# A nanobody against the regulator of nucleoside diphosphate kinase

The starting design is a 116-residue nanobody with no dependable placement on its target, the regulator of nucleoside diphosphate kinase from Betaproteobacteria. All structures and outcomes here are computational predictions, modelled in silico rather than measured.

Target sequence: MTDQDIRLITELDAARIRELGHRLPGRGESVGALAGLIDMVEQEAEIVPGAGIDPDVVTVNSTVSFRDEVTRSVHRVTVVYPHEMSVGKRRISVVSPVGRALLGSRAGGLAAVELPDGTHRMIRLLEIHYQPEAAGHFTR

Starting nanobody: EVQLQASGGGLVQAGGSLRLSCAASRSLREFTILGWYRQAPGKQRELVASINTRGTANYPDSVKGRFAISRDNAENTVYLQMNSLKPEDTAVYYCNTKDMFDNSFWGQGTQVTVSS

Backbone model:
Amino acid sequence: MTDQDIRLITELDAARIRELGHRLPGRGESVGALAGLIDMVEQEAEIVPGAGIDPDVVTVNSTVSFRDEVTRSVHRVTVVYPHEMSVGKRRISVVSPVGRALLGSRAGGLAAVELPDGTHRMIRLLEIHYQPEAAGHFTR
Amino acid sequence: EVQLQASGGGLVQAGGSLRLSCAASRSLREFTILGWYRQAPGKQRELVASINTRGTANYPDSVKGRFAISRDNAENTVYLQMNSLKPEDTAVYYCNTKDMFDNSFWGQGTQVTVSS
Repeated sequence: MTDQDIRLITELDAARIRELGHRLPGRGESVGALAGLIDMVEQEAEIVPGAGIDPDVVTVNSTVSFRDEVTRSVHRVTVVYPHEMSVGKRRISVVSPVGRALLGSRAGGLAAVELPDGTHRMIRLLEIHYQPEAAGHFTR
Repeated sequence: EVQLQASGGGLVQAGGSLRLSCAASRSLREFTILGWYRQAPGKQRELVASINTRGTANYPDSVKGRFAISRDNAENTVYLQMNSLKPEDTAVYYCNTKDMFDNSFWGQGTQVTVSS
């Protein structure tokens, strides 16, 4: 595992993701995705205070642009918790395939989106337009 | 927004064949799973075929060997070839897609009626 593969997760995001695990068991395909996200937070990620997170790292409630390397489409999305998702407002769940790939990733990097069939789709994180922590919004 | 237009249904005699088409308003490569479902009167909607990004198809036992799902990325169209049709295959057939954001999209149904 290289330094670019290490995900940075804020203490608040980690706590909220763990809380999701207590509230959502048994909800179909989201159960496996959430379990994978929790495992990343507990076993792979570096947990940091929100005040100490690098501004080029995707956190929950960050607004980002990325390019789908298969279709070449550029998407602008906000990564949110599941109860806040909205297709029309481009708010995607952190437990979705793309949301899981983006969280803790760095601007300019490639991320691998794990699809339900176990294959991977590559995306490139282009820009973080808003990171709550960089804007001083530490409880968002 | 994704629009899916299913067509190709109709009345067919038992033992016959039909091919359903589902035209998508976006590239099929934007989706992670493509599928066909059916719903008979008084029954729950059930999966009859799915195909993933690798082209691997999955079928329930009730249609395995008789139905074949395929995709044409150039035409943004998913197909369901239905052979050896039986009266119990009578249903409204729906196409469905799921994208990498976990959104699920449904087409309008097309009626398939199999007479004895």

Numbering runs sequentially along each chain, not by an antibody scheme. Replacements are always in the nanobody, and each mutant is compared with the reference, the best design so far.

## The CDR loops

Phe101 to Trp, in CDR3, leaves the ranking essentially unchanged. Neither aromatic ring gives a reliable pose, so there are no contacts to compare, and the starting design remains the reference.

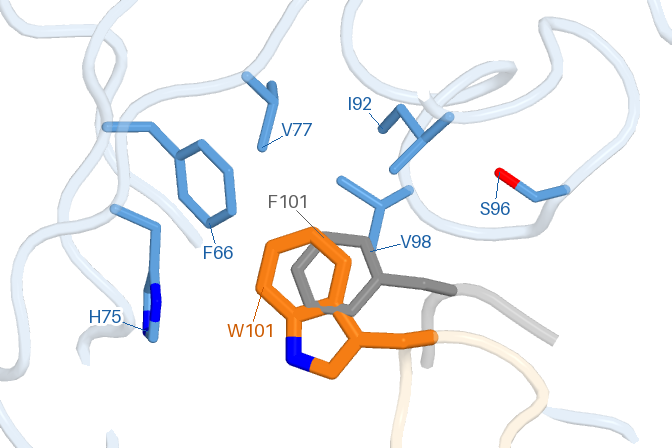
Phe101 to Trp near target Phe66, His75, Ile92 and Val98, with the old side chain gray, the new one orange and target residues blue. Only one of the repeated predictions is pictured each time, with dashes for its possible hydrogen bonds; only those that persist from model to model count as bonds in the text.

Arg29 to Tyr in CDR1, with Arg54 to Lys in CDR2, ranks higher and becomes the reference. A defined pose appears: the Tyr29 backbone hydrogen-bonds to target Arg121, while Lys54 lies against target Asp117 and Thr119 and hydrogen-bonds to the Asp117 backbone. Removing a positive charge near Arg121 may help, but either replacement could be responsible.

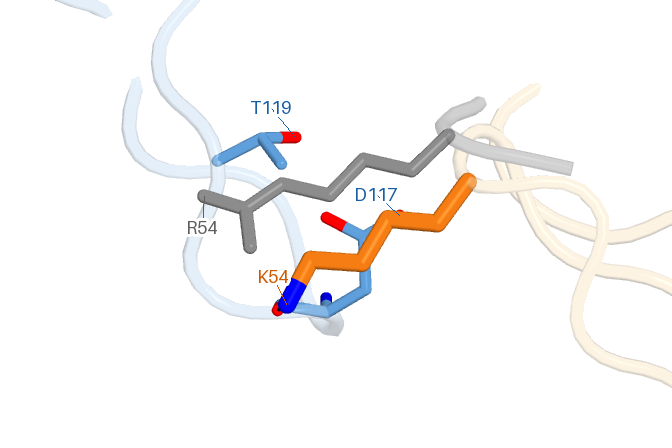
Arg54 to Lys beside target Asp117 and Thr119.

Lys54 to Thr with Asp102 to Phe, in CDR3, gives a large predicted loss. The pose becomes uncertain. Threonine lacks the reach and charge lysine offered target Asp117, and phenylalanine puts a bulky ring where Asp102 touched target Ser96; either could be costly.

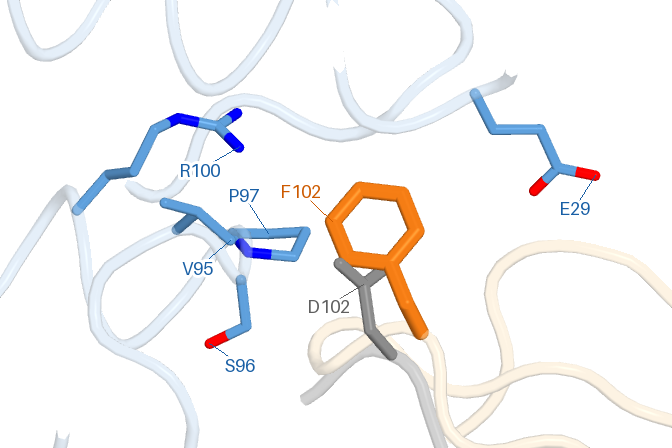
Asp102 to Phe, overlaid on the reference pose, near target Val95, Ser96 and Pro97.

Met100 to Ser, in CDR3, is strongly disfavored by the calculation. Methionine packed against target Phe66 and Val98, with a main-chain hydrogen bond to Val98, and the mutant has no settled position. Serine could still make that bond, so the likely deficit is nonpolar packing.

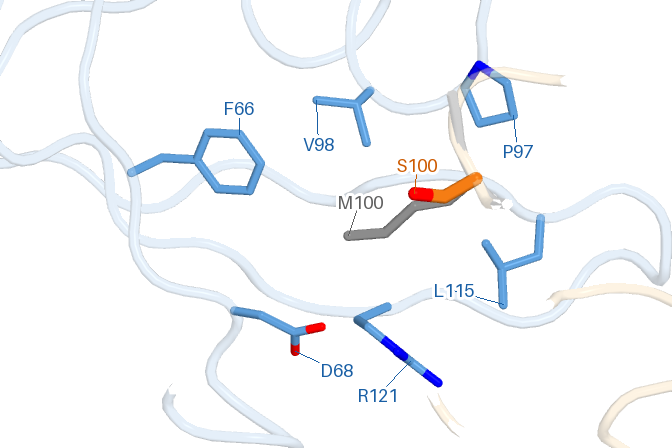
Met100 to Ser, overlaid on the reference pose, among target Phe66, Val98, Leu115 and Arg121.

Tyr29 to Phe together with Asp102 to Ser ranks lower. Again the placement is unreliable. Tyr29 bonded to target Arg121 through its backbone, so losing the hydroxyl is no obvious explanation. Losing the carboxylate beside target Ser96 may matter, though this pair cannot establish it.

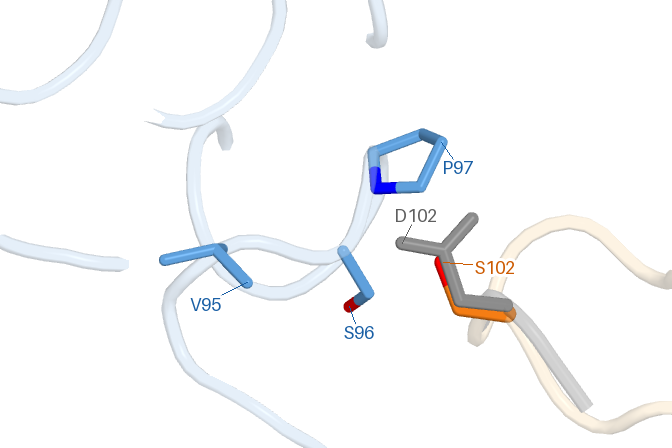
Asp102 to Ser beside target Val95, Ser96 and Pro97.

Glu30 to Tyr, in CDR1, is predicted to destabilize the complex. Glu30 has no persistent target contact in the reference, yet the mutant loses its defined pose, so the contacts do not explain the result.

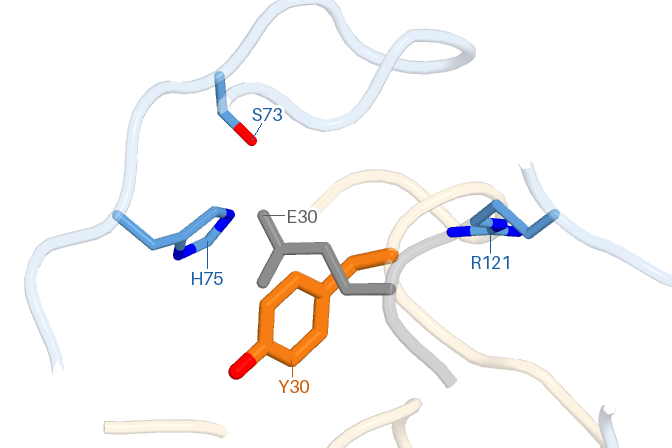
Glu30 to Tyr near target Ser73, His75 and Arg121.

## The Val98 patch and the Asp117 loop

Phe101 to Met brings a large predicted gain, and this mutant becomes the reference. Methionine touches the same target residues as the ring did: Phe66, His75 and Ile92 on strands, and Val98 in a helix. Next door, binder Met100 gains packing against target Leu115 and Arg121. A flexible, unbranched side chain probably lets CDR3 seat better on this largely hydrophobic patch.

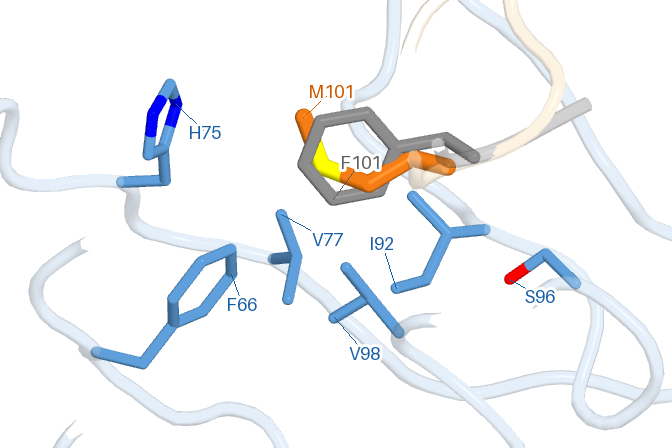
Phe101 to Met among target Phe66, His75, Ile92 and Val98.

Combining Thr53 to Trp in CDR2 with Met100 to Phe ranks far lower. Thr53 hydrogen-bonded to target Asp117 through both backbone and side chain, and Met100 lay against target Val98, Leu115 and Arg121. With both rings present, no clear pose remains. Crowding is plausible at either site.

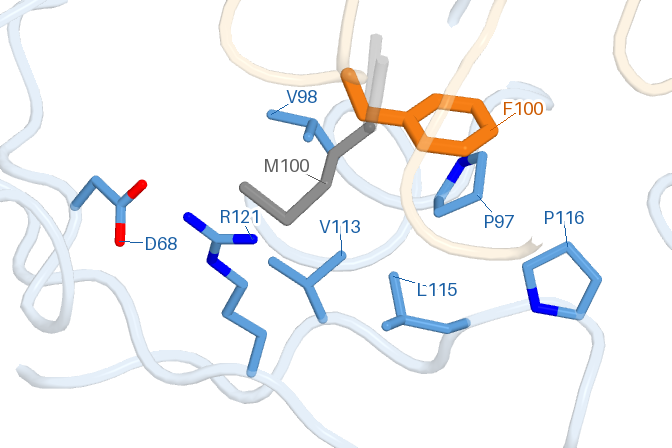
Met100 to Phe among target Val98, Val113, Leu115 and Arg121.

Asn52 to Asp with Lys54 to His, both in CDR2, is disfavored by the calculation. Where neutral Asn52 touched target Asp117, a like charge now sits close by. His54 still touches Asp117 but loses lysine's hydrogen bonds and its packing on target Thr119, and the backbone bond from binder Thr53 also goes. Both replacements make CDR2 more negative, which probably suits this acidic spot poorly.

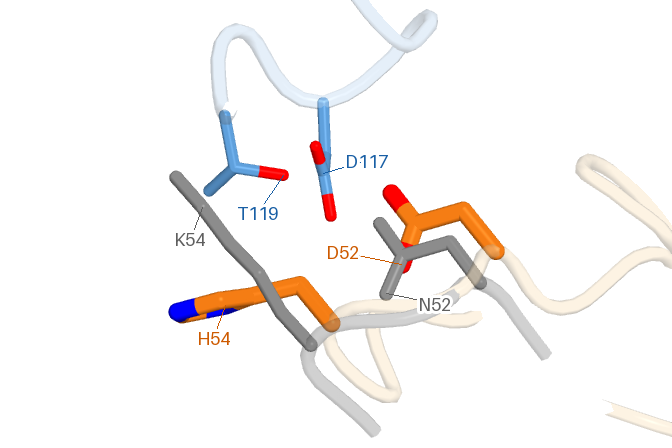
Lys54 to His and Asn52 to Asp beside target Asp117 and Thr119.

Thr53 to Tyr plus Lys98 to His, in CDR3, is predicted to destabilize the complex substantially. Tyrosine packs on target Leu115 and Asp117 but gives up threonine's hydrogen bonds, and neighboring Lys54 loses its own bonds to Asp117 and its contact with Thr119. His98 drops lysine's salt bridge to target Glu29. The added packing seems poor compensation for these polar contacts, though the blame cannot be divided.

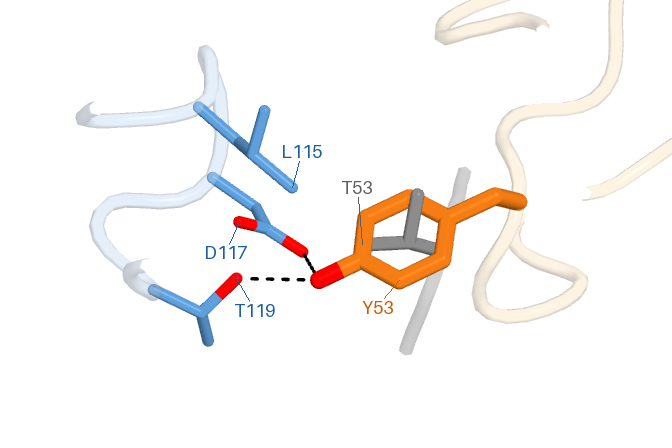
Thr53 to Tyr near target Leu115, Asp117 and Thr119.

## CDR3 and CDR1 around Leu115 and Val87

With Met100 to Leu, the design ranks lower. Leucine keeps the main-chain bond to target Val98 and the packing on Val98 and Leu115, but no longer reaches Arg121. Binder Thr32 also loses target Pro116, and Lys54 its backbone bond to Asp117. Hydrophobicity alone seems insufficient here; methionine's length and flexibility probably count.

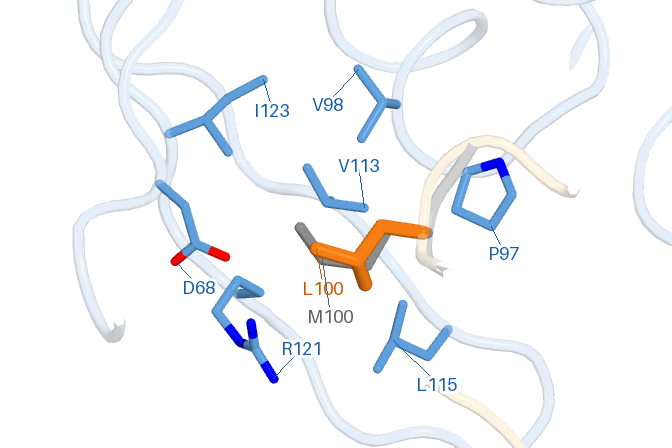
Met100 to Leu among target Val98, Leu115 and Arg121.

Phe105 to Tyr, in CDR3, produces no appreciable predicted change and is not kept. Phenylalanine only grazes target Val87 and tyrosine makes no lasting contact, as expected for a peripheral position.

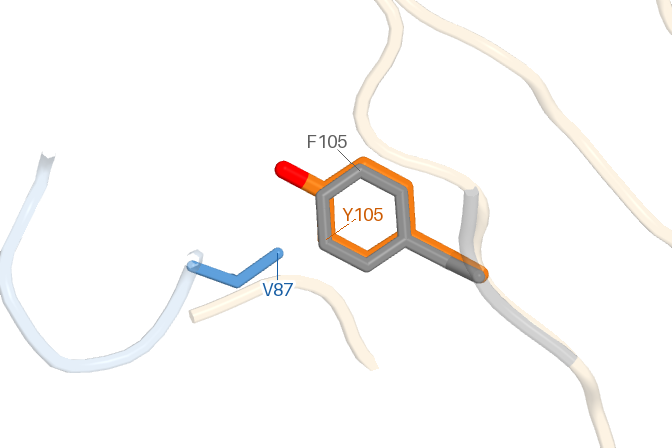
Phe105 to Tyr near target Val87.

For Asp102 to Arg, the predicted loss is large. Aspartate rested against target Ser96, whereas the mutant cannot be placed reliably. This replacement stands alone, so position 102 itself matters, although the cause could be size, reversed charge or loop conformation.

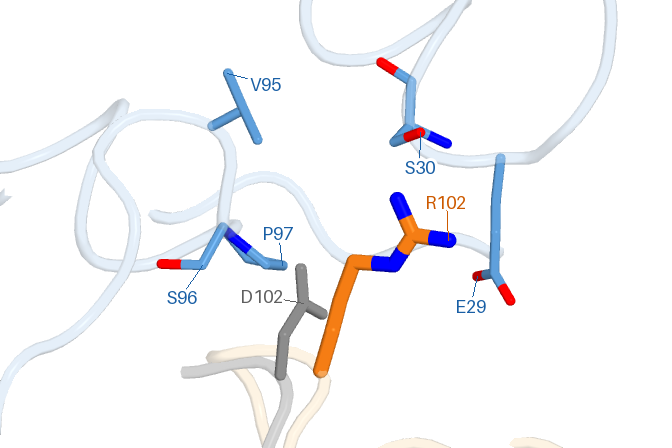
Asp102 to Arg, overlaid on the reference pose, near target Glu29, Ser96 and Pro97.

Tyr29 to Leu with Thr32 to Ile, both in CDR1, is favored by the calculation and becomes the reference. Leu29 preserves the backbone bond to target Arg121, which evidently needs no aromatic ring. Ile32 keeps threonine's contact with target Pro116 and adds Leu115. Exchanging a hydroxyl for nonpolar bulk plausibly suits that surface, but neither replacement is tested alone.

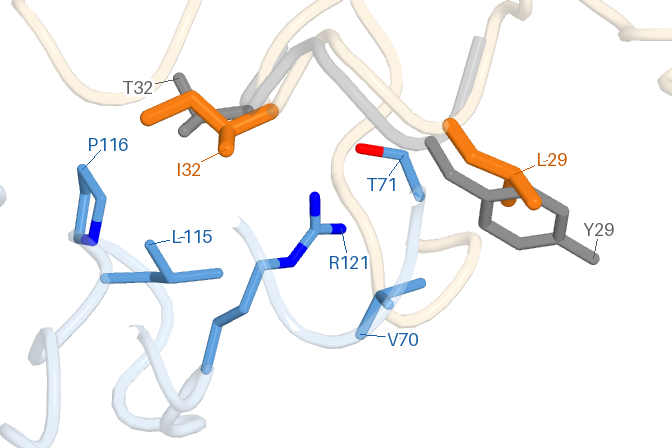
Tyr29 to Leu and Thr32 to Ile near target Leu115, Pro116 and Arg121.

## Polar edges and the hydrophobic center

Lys54 to Arg with Lys98 to Arg ranks about level, and the reference stands. Arg54 still lies against target Asp117 and Thr119, without lysine's hydrogen bond to the Asp117 backbone. Arg98 forms a salt bridge to target Glu29, which Lys98 does not hold in this reference. The effects may cancel, or both may be small.

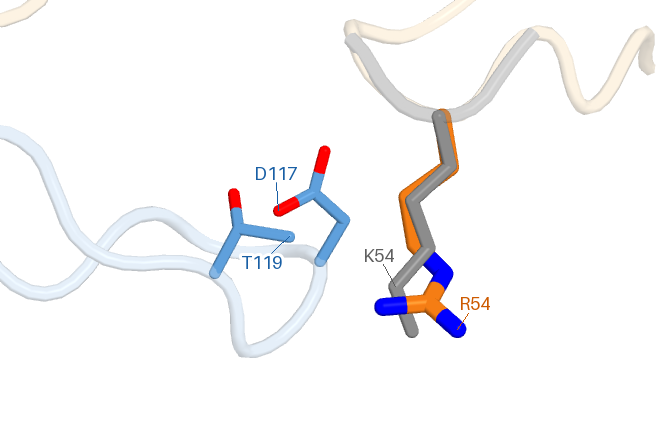
Lys54 to Arg beside target Asp117 and Thr119.

Gly55 to Asp, in CDR2, is neutral in the calculation and is not carried forward. Neither residue engages the target consistently, so a negative charge seems tolerable at this spot in the loop.

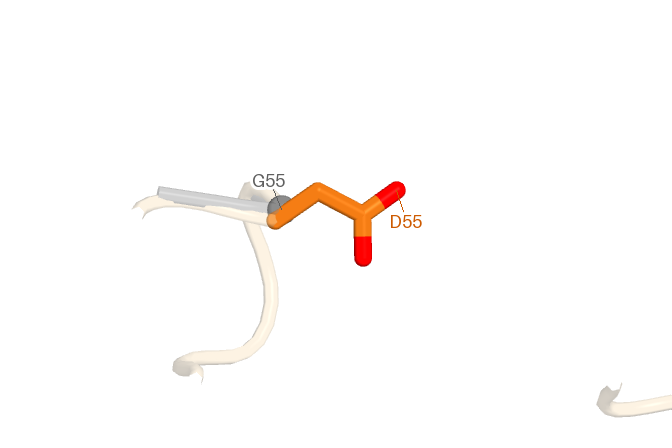
Gly55 to Asp, with no target residue close enough to draw.

Pairing Met100 to Leu with Asn103 to Leu, in CDR3, gives a predicted loss. Leu103 adds target Ile92 to asparagine's contact with Val87. Leu100 retains its main-chain bond and target Leu115, but gives up packing on Asp68, Val98, Val113 and Arg121. Since Leu100 alone also ranked lower, it is the likelier cause.

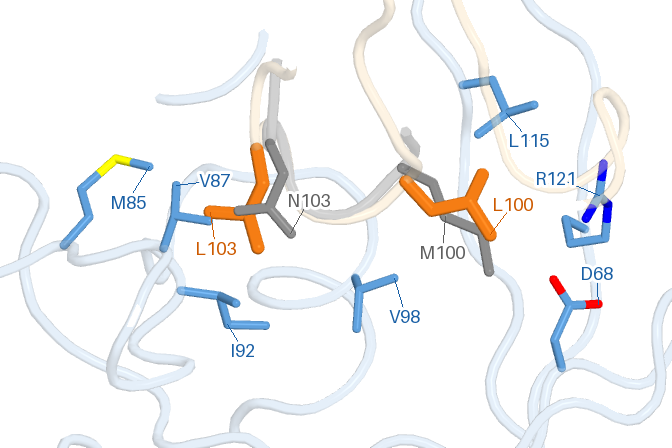
Met100 to Leu and Asn103 to Leu near target Val87, Ile92, Val98 and Leu115.

Met101 to Phe ranks much lower. The ring again touches target Phe66, His75, Ile92 and Val98, so the visible differences lie elsewhere. Binder Met100 trades target Val113 for Phe66, and binder Glu30 loses its packing on target Thr71 and its hydrogen bond to Ser73. This supports the inference that position 101 governs how the surrounding residues seat.

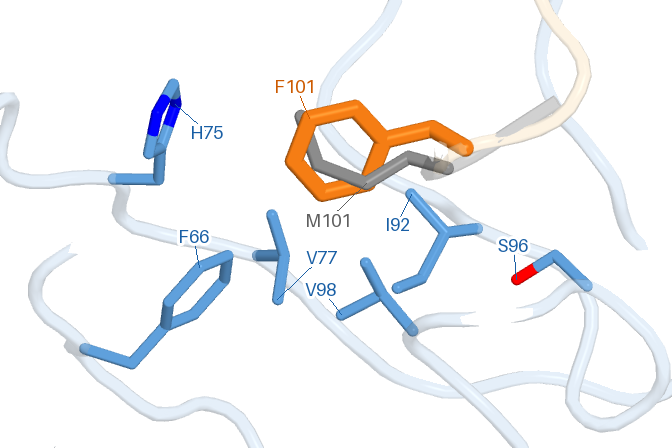
Met101 to Phe among target Phe66, His75, Ile92 and Val98.

## The whole interface

The best design carries Arg29 to Leu, Thr32 to Ile, Arg54 to Lys and Phe101 to Met. It ranks far higher than the start, with moderate confidence in the modelled interface.

Final nanobody: EVQLQASGGGLVQAGGSLRLSCAASRSLLEFIILGWYRQAPGKQRELVASINTKGTANYPDSVKGRFAISRDNAENTVYLQMNSLKPEDTAVYYCNTKDMMDNSFWGQGTQVTVSS

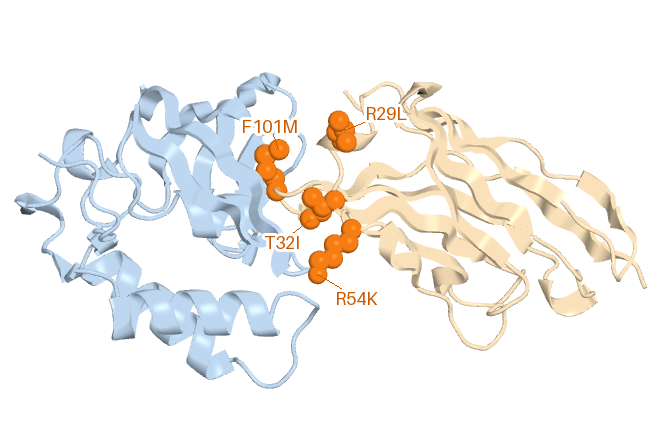
The final complex, with the target pale blue, the nanobody pale orange and side chains that differ from the start as orange spheres.

The predictions favor flexible, unbranched hydrophobic side chains at the center of CDR3. Met100 spans target Asp68, Val98, Val113, Leu115 and Arg121, held by a main-chain bond to Val98, while Met101 covers Phe66, His75, Ile92 and Val98. Serine or leucine at 100 and phenylalanine at 101 rank lower. Beside them, Asp102 against target Ser96 is best retained, and arginine there is strongly disfavored.

In CDR1, the calculation favors the aliphatic pair Leu29 and Ile32, with the Leu29 backbone bonded to target Arg121 and Ile32 on Leu115 and Pro116. It prefers glutamate to tyrosine at 30, near target Thr71 and Ser73.

In CDR2, it favors a small hydrogen-bonding threonine at 53 and a long, positive side chain at 54, facing target Asp117 and Thr119. Judging from paired replacements only, aromatic rings at 53 and negative charge at 52 are best avoided. Positions 55 and 105 appear tolerant, at least of the replacements tried.